Student: The target is a carbohydrate kinase PfkB domain-containing protein: MIANEGEIRDISDIDEPEQAACWLLARGPEWVVVTLGARGALLVRADQAVHLPALPAVAADTSGAGDVF
The starting binder is a nanobody, numbered sequentially along its chain: QVQLQESGGGLVQAGGSLRLSCAASGSSTRMSSAGWYRQAPGKQRELVAHSASSGRTYYADSVKGRFTISRDNAKNTVYLQMNSLKPEDTAVYYCNAWFPRNPYIYDIYWGQGTQVTVSS

Here is the predicted structure of the unmutated complex.
Amino acid sequence: MIANEGEIRDISDIDEPEQAACWLLARGPEWVVVTLGARGALLVRADQAVHLPALPAVAADTSGAGDVF
Amino acid sequence: QVQLQESGGGLVQAGGSLRLSCAASGSSTRMSSAGWYRQAPGKQRELVAHSASSGRTYYADSVKGRFTISRDNAKNTVYLQMNSLKPEDTAVYYCNAWFPRNPYIYDIYWGQGTQVTVSS
Repeated sequence: MIANEGEIRDISDIDEPEQAACWLLARGPEWVVVTLGARGALLVRADQAVHLPALPAVAADTSGAGDVF
Repeated sequence: QVQLQESGGGLVQAGGSLRLSCAASGSSTRMSSAGWYRQAPGKQRELVAHSASSGRTYYADSVKGRFTISRDNAKNTVYLQMNSLKPEDTAVYYCNAWFPRNPYIYDIYWGQGTQVTVSS
């Protein structure tokens, strides 16, 4: 399951992506990825979470990349 | 190895109160976020309350105004104060907590669960 902050907030009604990911994992998926724009991504599994910082060149190379960091 | 130990469950009359505790042992780091879940027979596990690393709290609609999550970071312990208990609150209550290993990786643990039974 992959979602941005807005999408996971809309699904969960929870503003904090960490809490929203925990909520979503309890609903069935084995893993959740929350994209955080300029702050990178949060990958959450049942026993571990990883915060990946944004990659400067790769993040800027994508169409429709985030606004400001 | 981190272990989460719940305590404070039991049998209580409707309208009563219980305070659940979830203490972490075996960690050199403080929990970053923690929460309480519950599961009644024949139902999916549901989030009851969550305390984010930011200090922000979340409550399920069914418990708002009756339950309060709090924590003591120095003791690596999270609490759930449950007031005005109803038979519908009967469930096994599980704690969940995140522990930073480094700035990028968090280990996530679950407790074994504690039974809460509310009789009418």

Tutor: Every structure and every effect on binding here comes from computation rather than experiment.

Student: The first trial is R101N in the binder's CDR3, where the arginine only grazes target Q48. Does it strengthen predicted binding?

Tutor: No, predicted binding stays about the same, so the starting design remains the incumbent. The asparagine finds no steady partner, while binder D107 gains a hydrogen bond to Q48. The arginine probably contributes little.

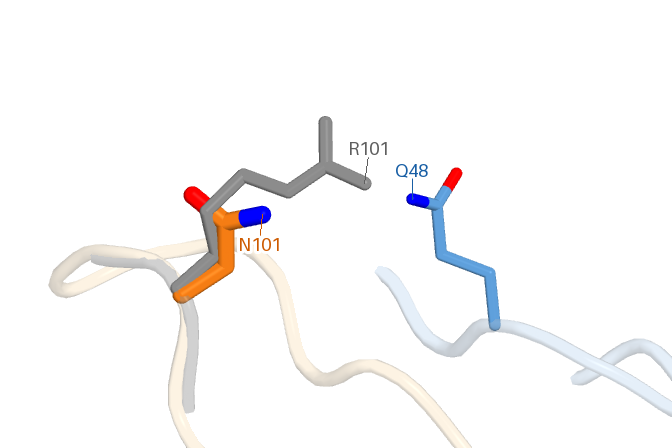
R101N near target Q48, with the old side chain gray, the new one orange and target residues blue. Throughout, dashed lines are the polar contacts of just the one model drawn; the text goes by what most predictions agree on, which may be fewer bonds.

Student: Y106 in CDR3 makes a backbone-to-backbone hydrogen bond with target A49. Would Y106W strengthen the modelled grip?

Tutor: Yes, by a large margin, and this becomes the incumbent. Tryptophan keeps that bond and lies against target A49 and H51. Its broader ring may cover the strand better, though new contacts elsewhere, including binder L47 with target C22, could also contribute.

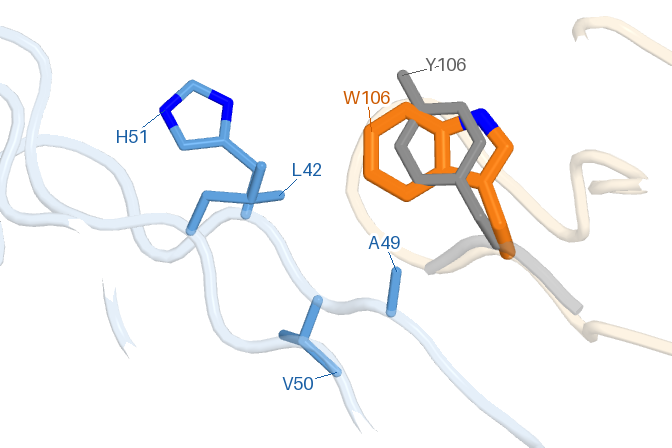
Y106W with target L42, A49, V50 and H51.

Student: R56 in CDR2 forms a salt bridge with target D15, rests against E16 and has a backbone hydrogen bond to Q19. Is R56E predicted to bind more strongly than the incumbent, or more weakly?

Tutor: Neither; the predictions are equivalent, and R56 stays. Only the bond to Q19 survives. Since reversing the charge costs so little, the salt bridge seems dispensable.

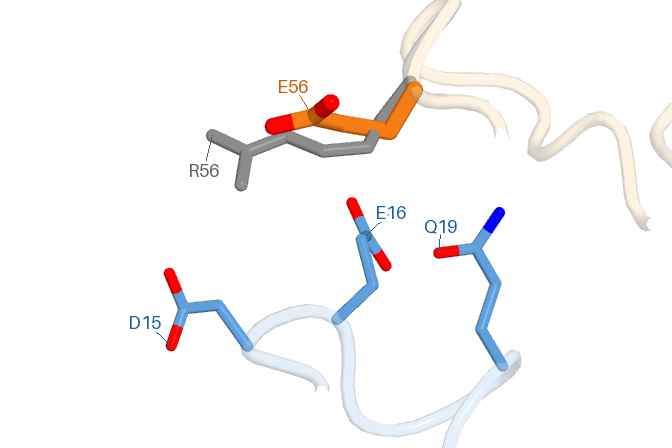
R56E with target D15, E16 and Q19.

Student: Suppose W106V replaces the ring lying against target A49 and H51. Would the predicted binder be poorer?

Tutor: Yes, poorer, so W106 stays. Valine keeps the backbone bond and packing with A49 but misses H51, and binder I105 loses touch with target V50. A short, branched side chain probably covers too little of the strand.

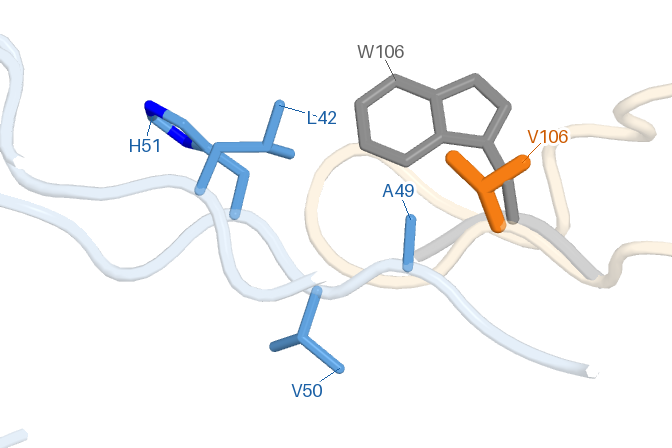
W106V with target L42, A49, V50 and H51.

Student: A34 in CDR1 has no steady target contact, and Y58 in CDR2 leans on target I14. Does A34V+Y58Q strengthen predicted binding?

Tutor: Yes, it does, and both enter the incumbent. Q58 hydrogen-bonds to the backbone of target D13 and D15 while packing against I14 and D15. V34 just brushes target Q19, which gains hydrogen bonds from binder S33 and Y37, although some other contacts disappear. An amide plausibly suits the loop's exposed backbone, but neither substitution can take the credit alone.

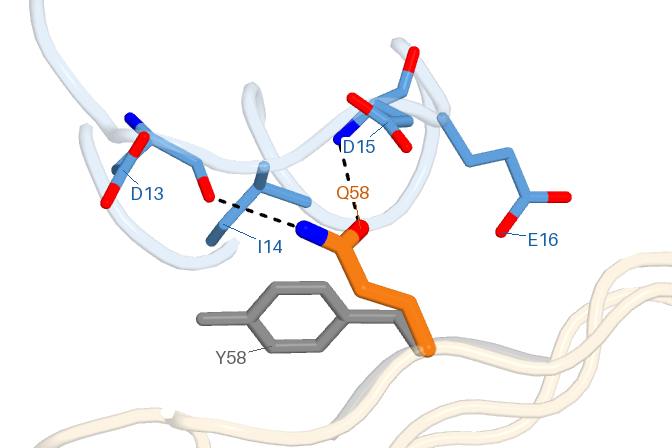
Y58Q with target D13, I14, D15 and E16, the old binder overlaid on the new pose.

Student: In CDR3, D107 lightly touches target D47 and Q48, while I108 packs against both and pairs its backbone with D47. Would D107N+I108L strengthen the modelled grip?

Tutor: No, the predicted grip is far weaker, and the incumbent stands. The variant cannot be placed reliably on the target, so there are no contacts to explain the loss or assign it to either substitution.

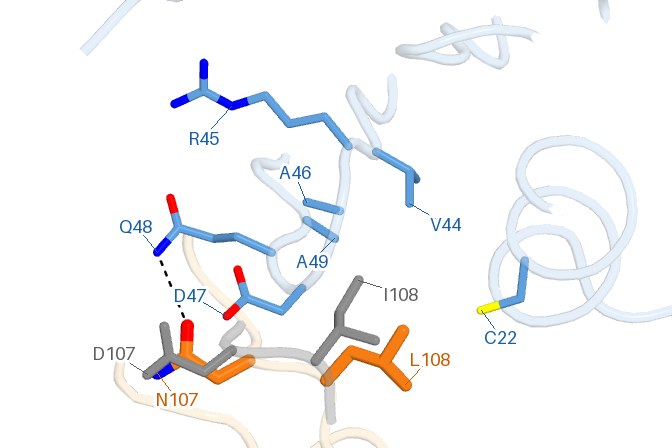
D107N+I108L with target C22 and the stretch from V44 to A49.

Student: S33 in CDR1 hydrogen-bonds to target E16 and Q19 and sits against E18. Is S33Y a stronger or a weaker binder in the predictions?

Tutor: A far weaker one, so S33 stays. Tyrosine touches and hydrogen-bonds to E18 but gives up both original bonds. Its hydroxyl likely sits too far from the backbone to do serine's job.

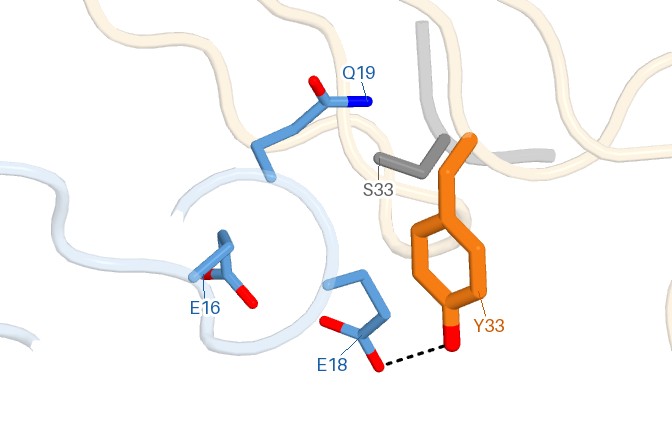
S33Y with target E16, E18 and Q19.

Student: Suppose W106Y restores tyrosine where tryptophan covers target A49 and H51. Would the predicted binder be poorer?

Tutor: No, it is predicted to be about as good, and W106 stays. Tyrosine retains only the backbone bond to A49. The contacts don't explain why tryptophan's earlier advantage vanishes. Perhaps either aromatic suffices once A34V+Y58Q is present.

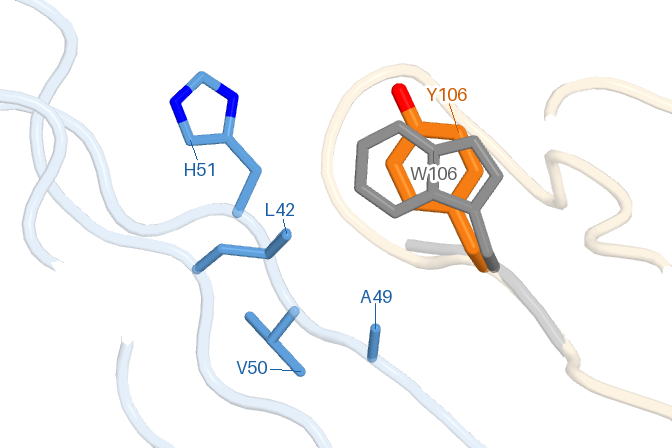
W106Y with target L42, A49, V50 and H51.

Student: In this incumbent, binder R56 only skims target D15 and E16. Does R56E strengthen predicted binding here?

Tutor: No, predicted binding stays about the same, and R56 remains. Glutamate makes no lasting contact. This position appears too peripheral for its charge to matter much.

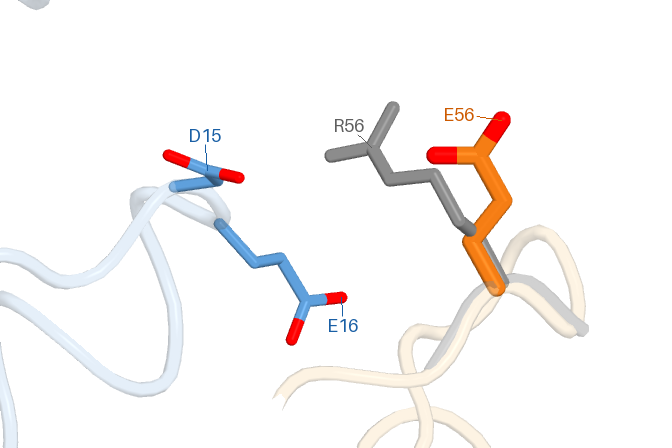
R56E with target D15 and E16.

Student: Would R101L, replacing the arginine that grazes target Q48, strengthen the modelled grip?

Tutor: No, the modelled grip stays roughly where it was, as does the incumbent. Leucine also just grazes Q48, and binder D107 picks up a hydrogen bond to that residue. Charged, polar and hydrophobic residues fare alike at 101, probably because it hardly engages the target.

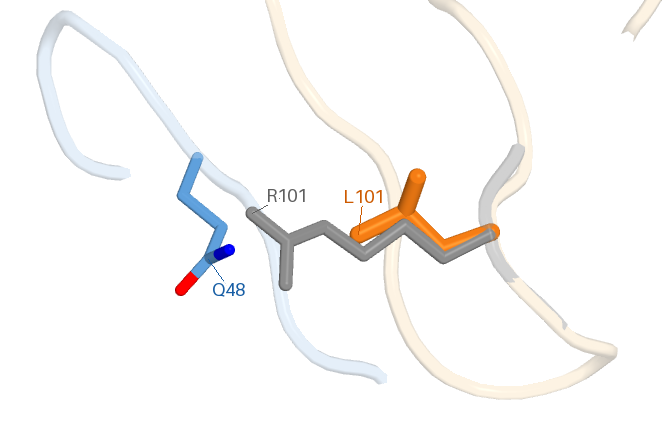
R101L with target Q48.

Student: G35 in CDR1 makes faint contact with target Q19. Which describes G35R in the predictions, stronger or weaker than the incumbent?

Tutor: Far weaker, so G35 stays. Arginine gains packing and a salt bridge with target E18, but the neighbouring contacts rearrange. Binder S33 loses its hydrogen bond to Q19, and binder Y37 loses its bond to that residue's backbone. The added bulk probably disrupts the fit against the helix.

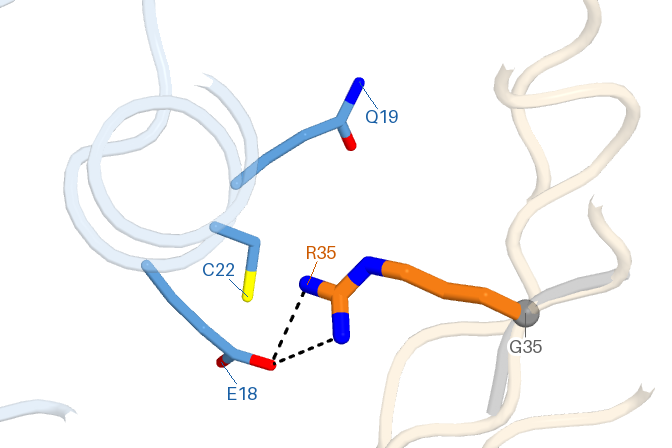
G35R with target E18, Q19 and C22, the old binder overlaid on the new pose.

Student: H50 in CDR2 rests against target E16 and Q19. Suppose H50N is present. Would the predicted binder be poorer?

Tutor: No, a better one is predicted, and it becomes the incumbent. Asparagine still packs against Q19 and now hydrogen-bonds to E16. The compact amide seems better placed than the ring to donate a bond to this acidic residue.

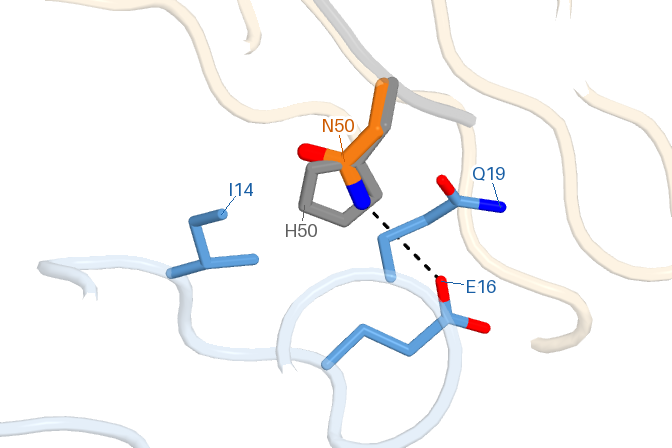
H50N with target I14, E16 and Q19.

Student: Does G35Y, replacing the glycine that brushes target Q19, strengthen predicted binding?

Tutor: No, predicted binding gets much weaker, and G35 is kept. The ring settles against target Q19 and C22, but binder S33 loses its bonds to E16 and Q19 and its packing with E18. As with arginine, a large side chain appears to displace more useful contacts than it adds.

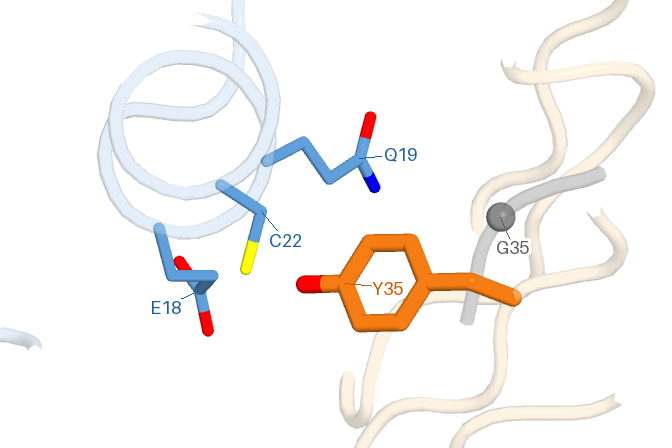
G35Y with target E18, Q19 and C22.

Student: I105 in CDR3 leans on target Q48, and binder D107 skims target D47 and Q48. Would I105V+D107N strengthen the modelled grip?

Tutor: No, the modelled grip is roughly unchanged, and neither is carried forward. Both new residues keep the old contacts, so valine seems large enough at 105. Tolerance of D107N here casts suspicion on I108L in the earlier pair, although the backgrounds differ.

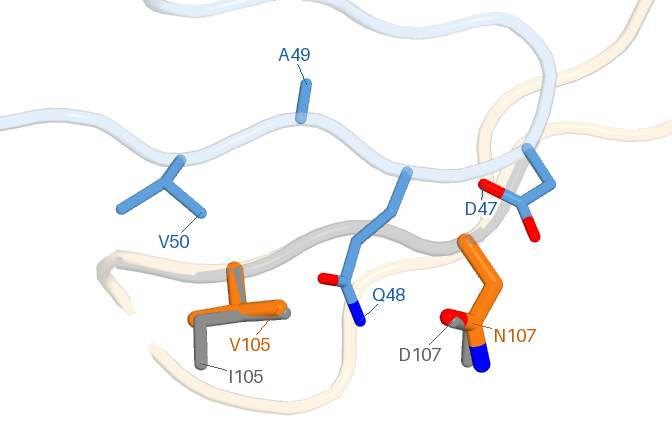
I105V+D107N with target D47, Q48, A49 and V50.

Student: Those same residues, one leaning on target Q48 and one skimming D47 and Q48, now become I105V+D107G. Is that predicted to be stronger or weaker?

Tutor: Neither; predicted binding is equivalent, and the incumbent holds. Valine still meets Q48, glycine faintly touches D47, and binder R56 regains its salt bridge with target D15. The side chain at 107 appears to add little.

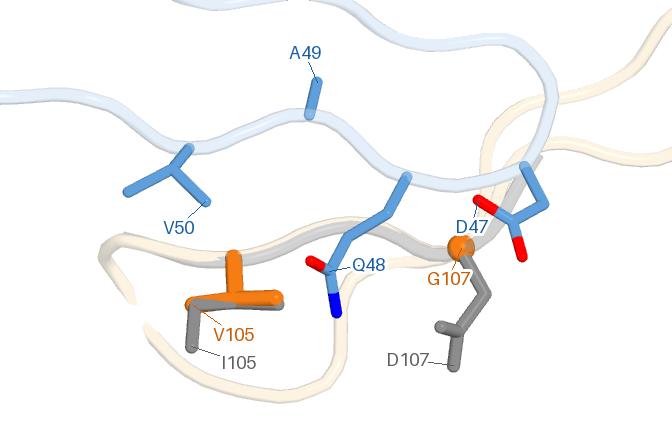
I105V+D107G with target D47, Q48, A49 and V50.

Student: Binder G35 brushes target Q19, and A52 in CDR2 sits against target E16. Suppose G35A+A52L is present. Would the predicted binder be poorer?

Tutor: Yes, poorer, so neither is kept. A35 packs against Q19 and L52 against E16, and binder I105 reaches target V50. However, binder S53 loses its backbone bond to E16, and binder S33 no longer packs against E18. Crowding is a plausible cause, from either substitution or both.

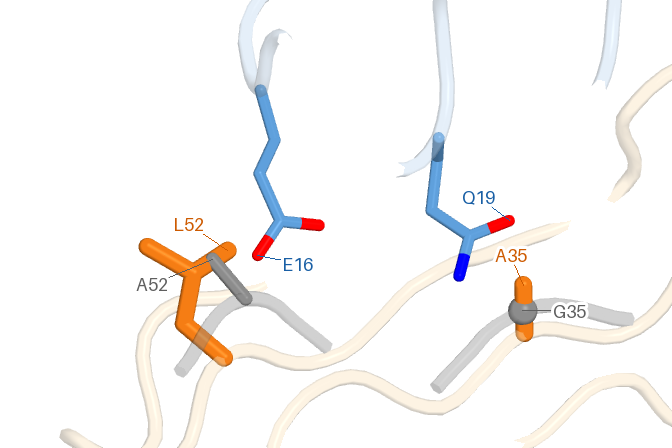
G35A+A52L with target E16 and Q19.

Student: W98 in CDR3 nestles against target E18, C22, L42, V44 and A49. Does W98N strengthen predicted binding?

Tutor: No, predicted binding gets far weaker, and W98 stays. Asparagine only grazes target E18, Q19 and C22, and binder I108's new packing with C22 and A49 does not compensate. A small polar residue likely cannot fill this largely hydrophobic patch between helix and strands.

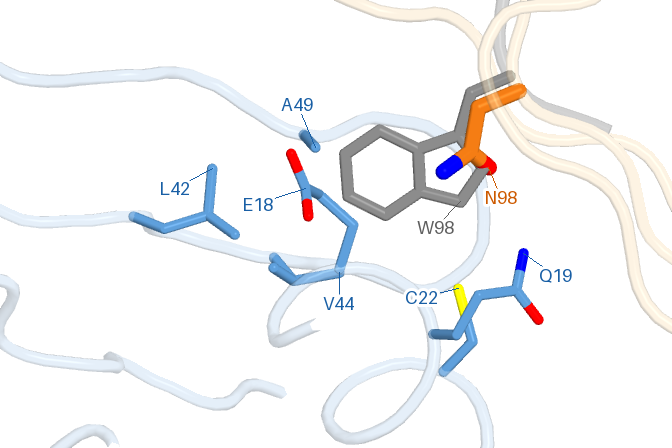
W98N with target E18, Q19, C22, L42, V44 and A49.

Student: Binder I108 lies against target D47 and Q48, with a backbone bond to D47. Would I108M strengthen the modelled grip?

Tutor: No, it greatly weakens the modelled grip, so I108 stays. Methionine keeps the bond and packs against target C22, V44, A46 and D47, but leaves Q48. Those contacts don't readily explain the loss. Isoleucine's branching near the backbone may steady the strand pairing, which would also fit the result with leucine.

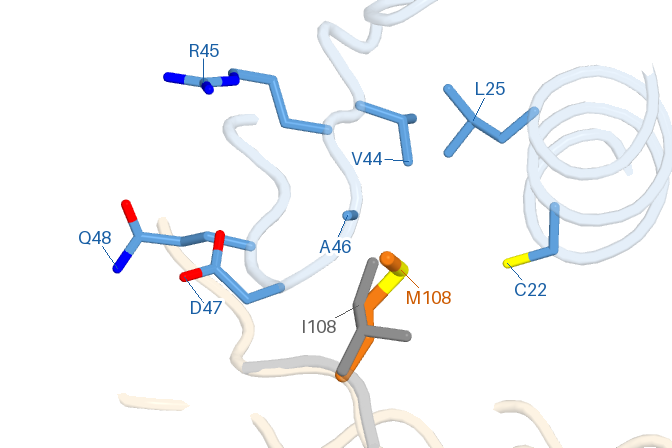
I108M with target C22, L25 and the stretch from V44 to Q48.

Student: Which design is best overall?

Tutor: The one carrying Y106W, A34V+Y58Q and H50N, which has a confidently modelled interface and is predicted to bind far better than the start: QVQLQESGGGLVQAGGSLRLSCAASGSSTRMSSVGWYRQAPGKQRELVANSASSGRTQYADSVKGRFTISRDNAKNTVYLQMNSLKPEDTAVYYCNAWFPRNPYIWDIYWGQGTQVTVSS

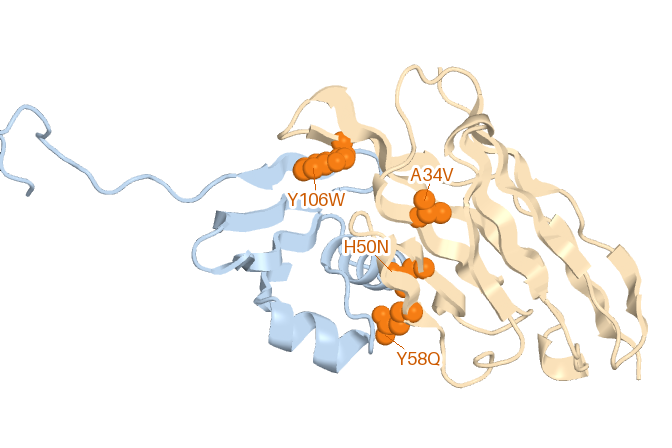
The final complex, with the target pale blue, the binder pale orange and side chains that differ from the start as orange spheres.

Student: What does this target want from a binder?

Tutor: The predictions favor a large hydrophobic residue, W98, on the patch around target C22, L42, V44 and A49. Beside it, binder Y104, W106 and I108 pair their backbones with target H51, A49 and D47. Position 106 does best with an aromatic, and 108 with isoleucine.

Around target E16 and Q19, the predictions favor compact hydrogen-bonding residues, binder S33 and N50, with room left by G35 and possibly A52. Binder Y37 and N96 also bond to Q19, though neither was varied. Q58, introduced with V34, engages the backbone of target D13 and D15.

Binder positions 56, 101, 105 and 107 appear tolerant of the substitutions tried. The predictions argue against bulk at 33 or 35, a small polar residue at 98, valine at 106, and methionine or probably leucine at 108, even when such changes create new contacts.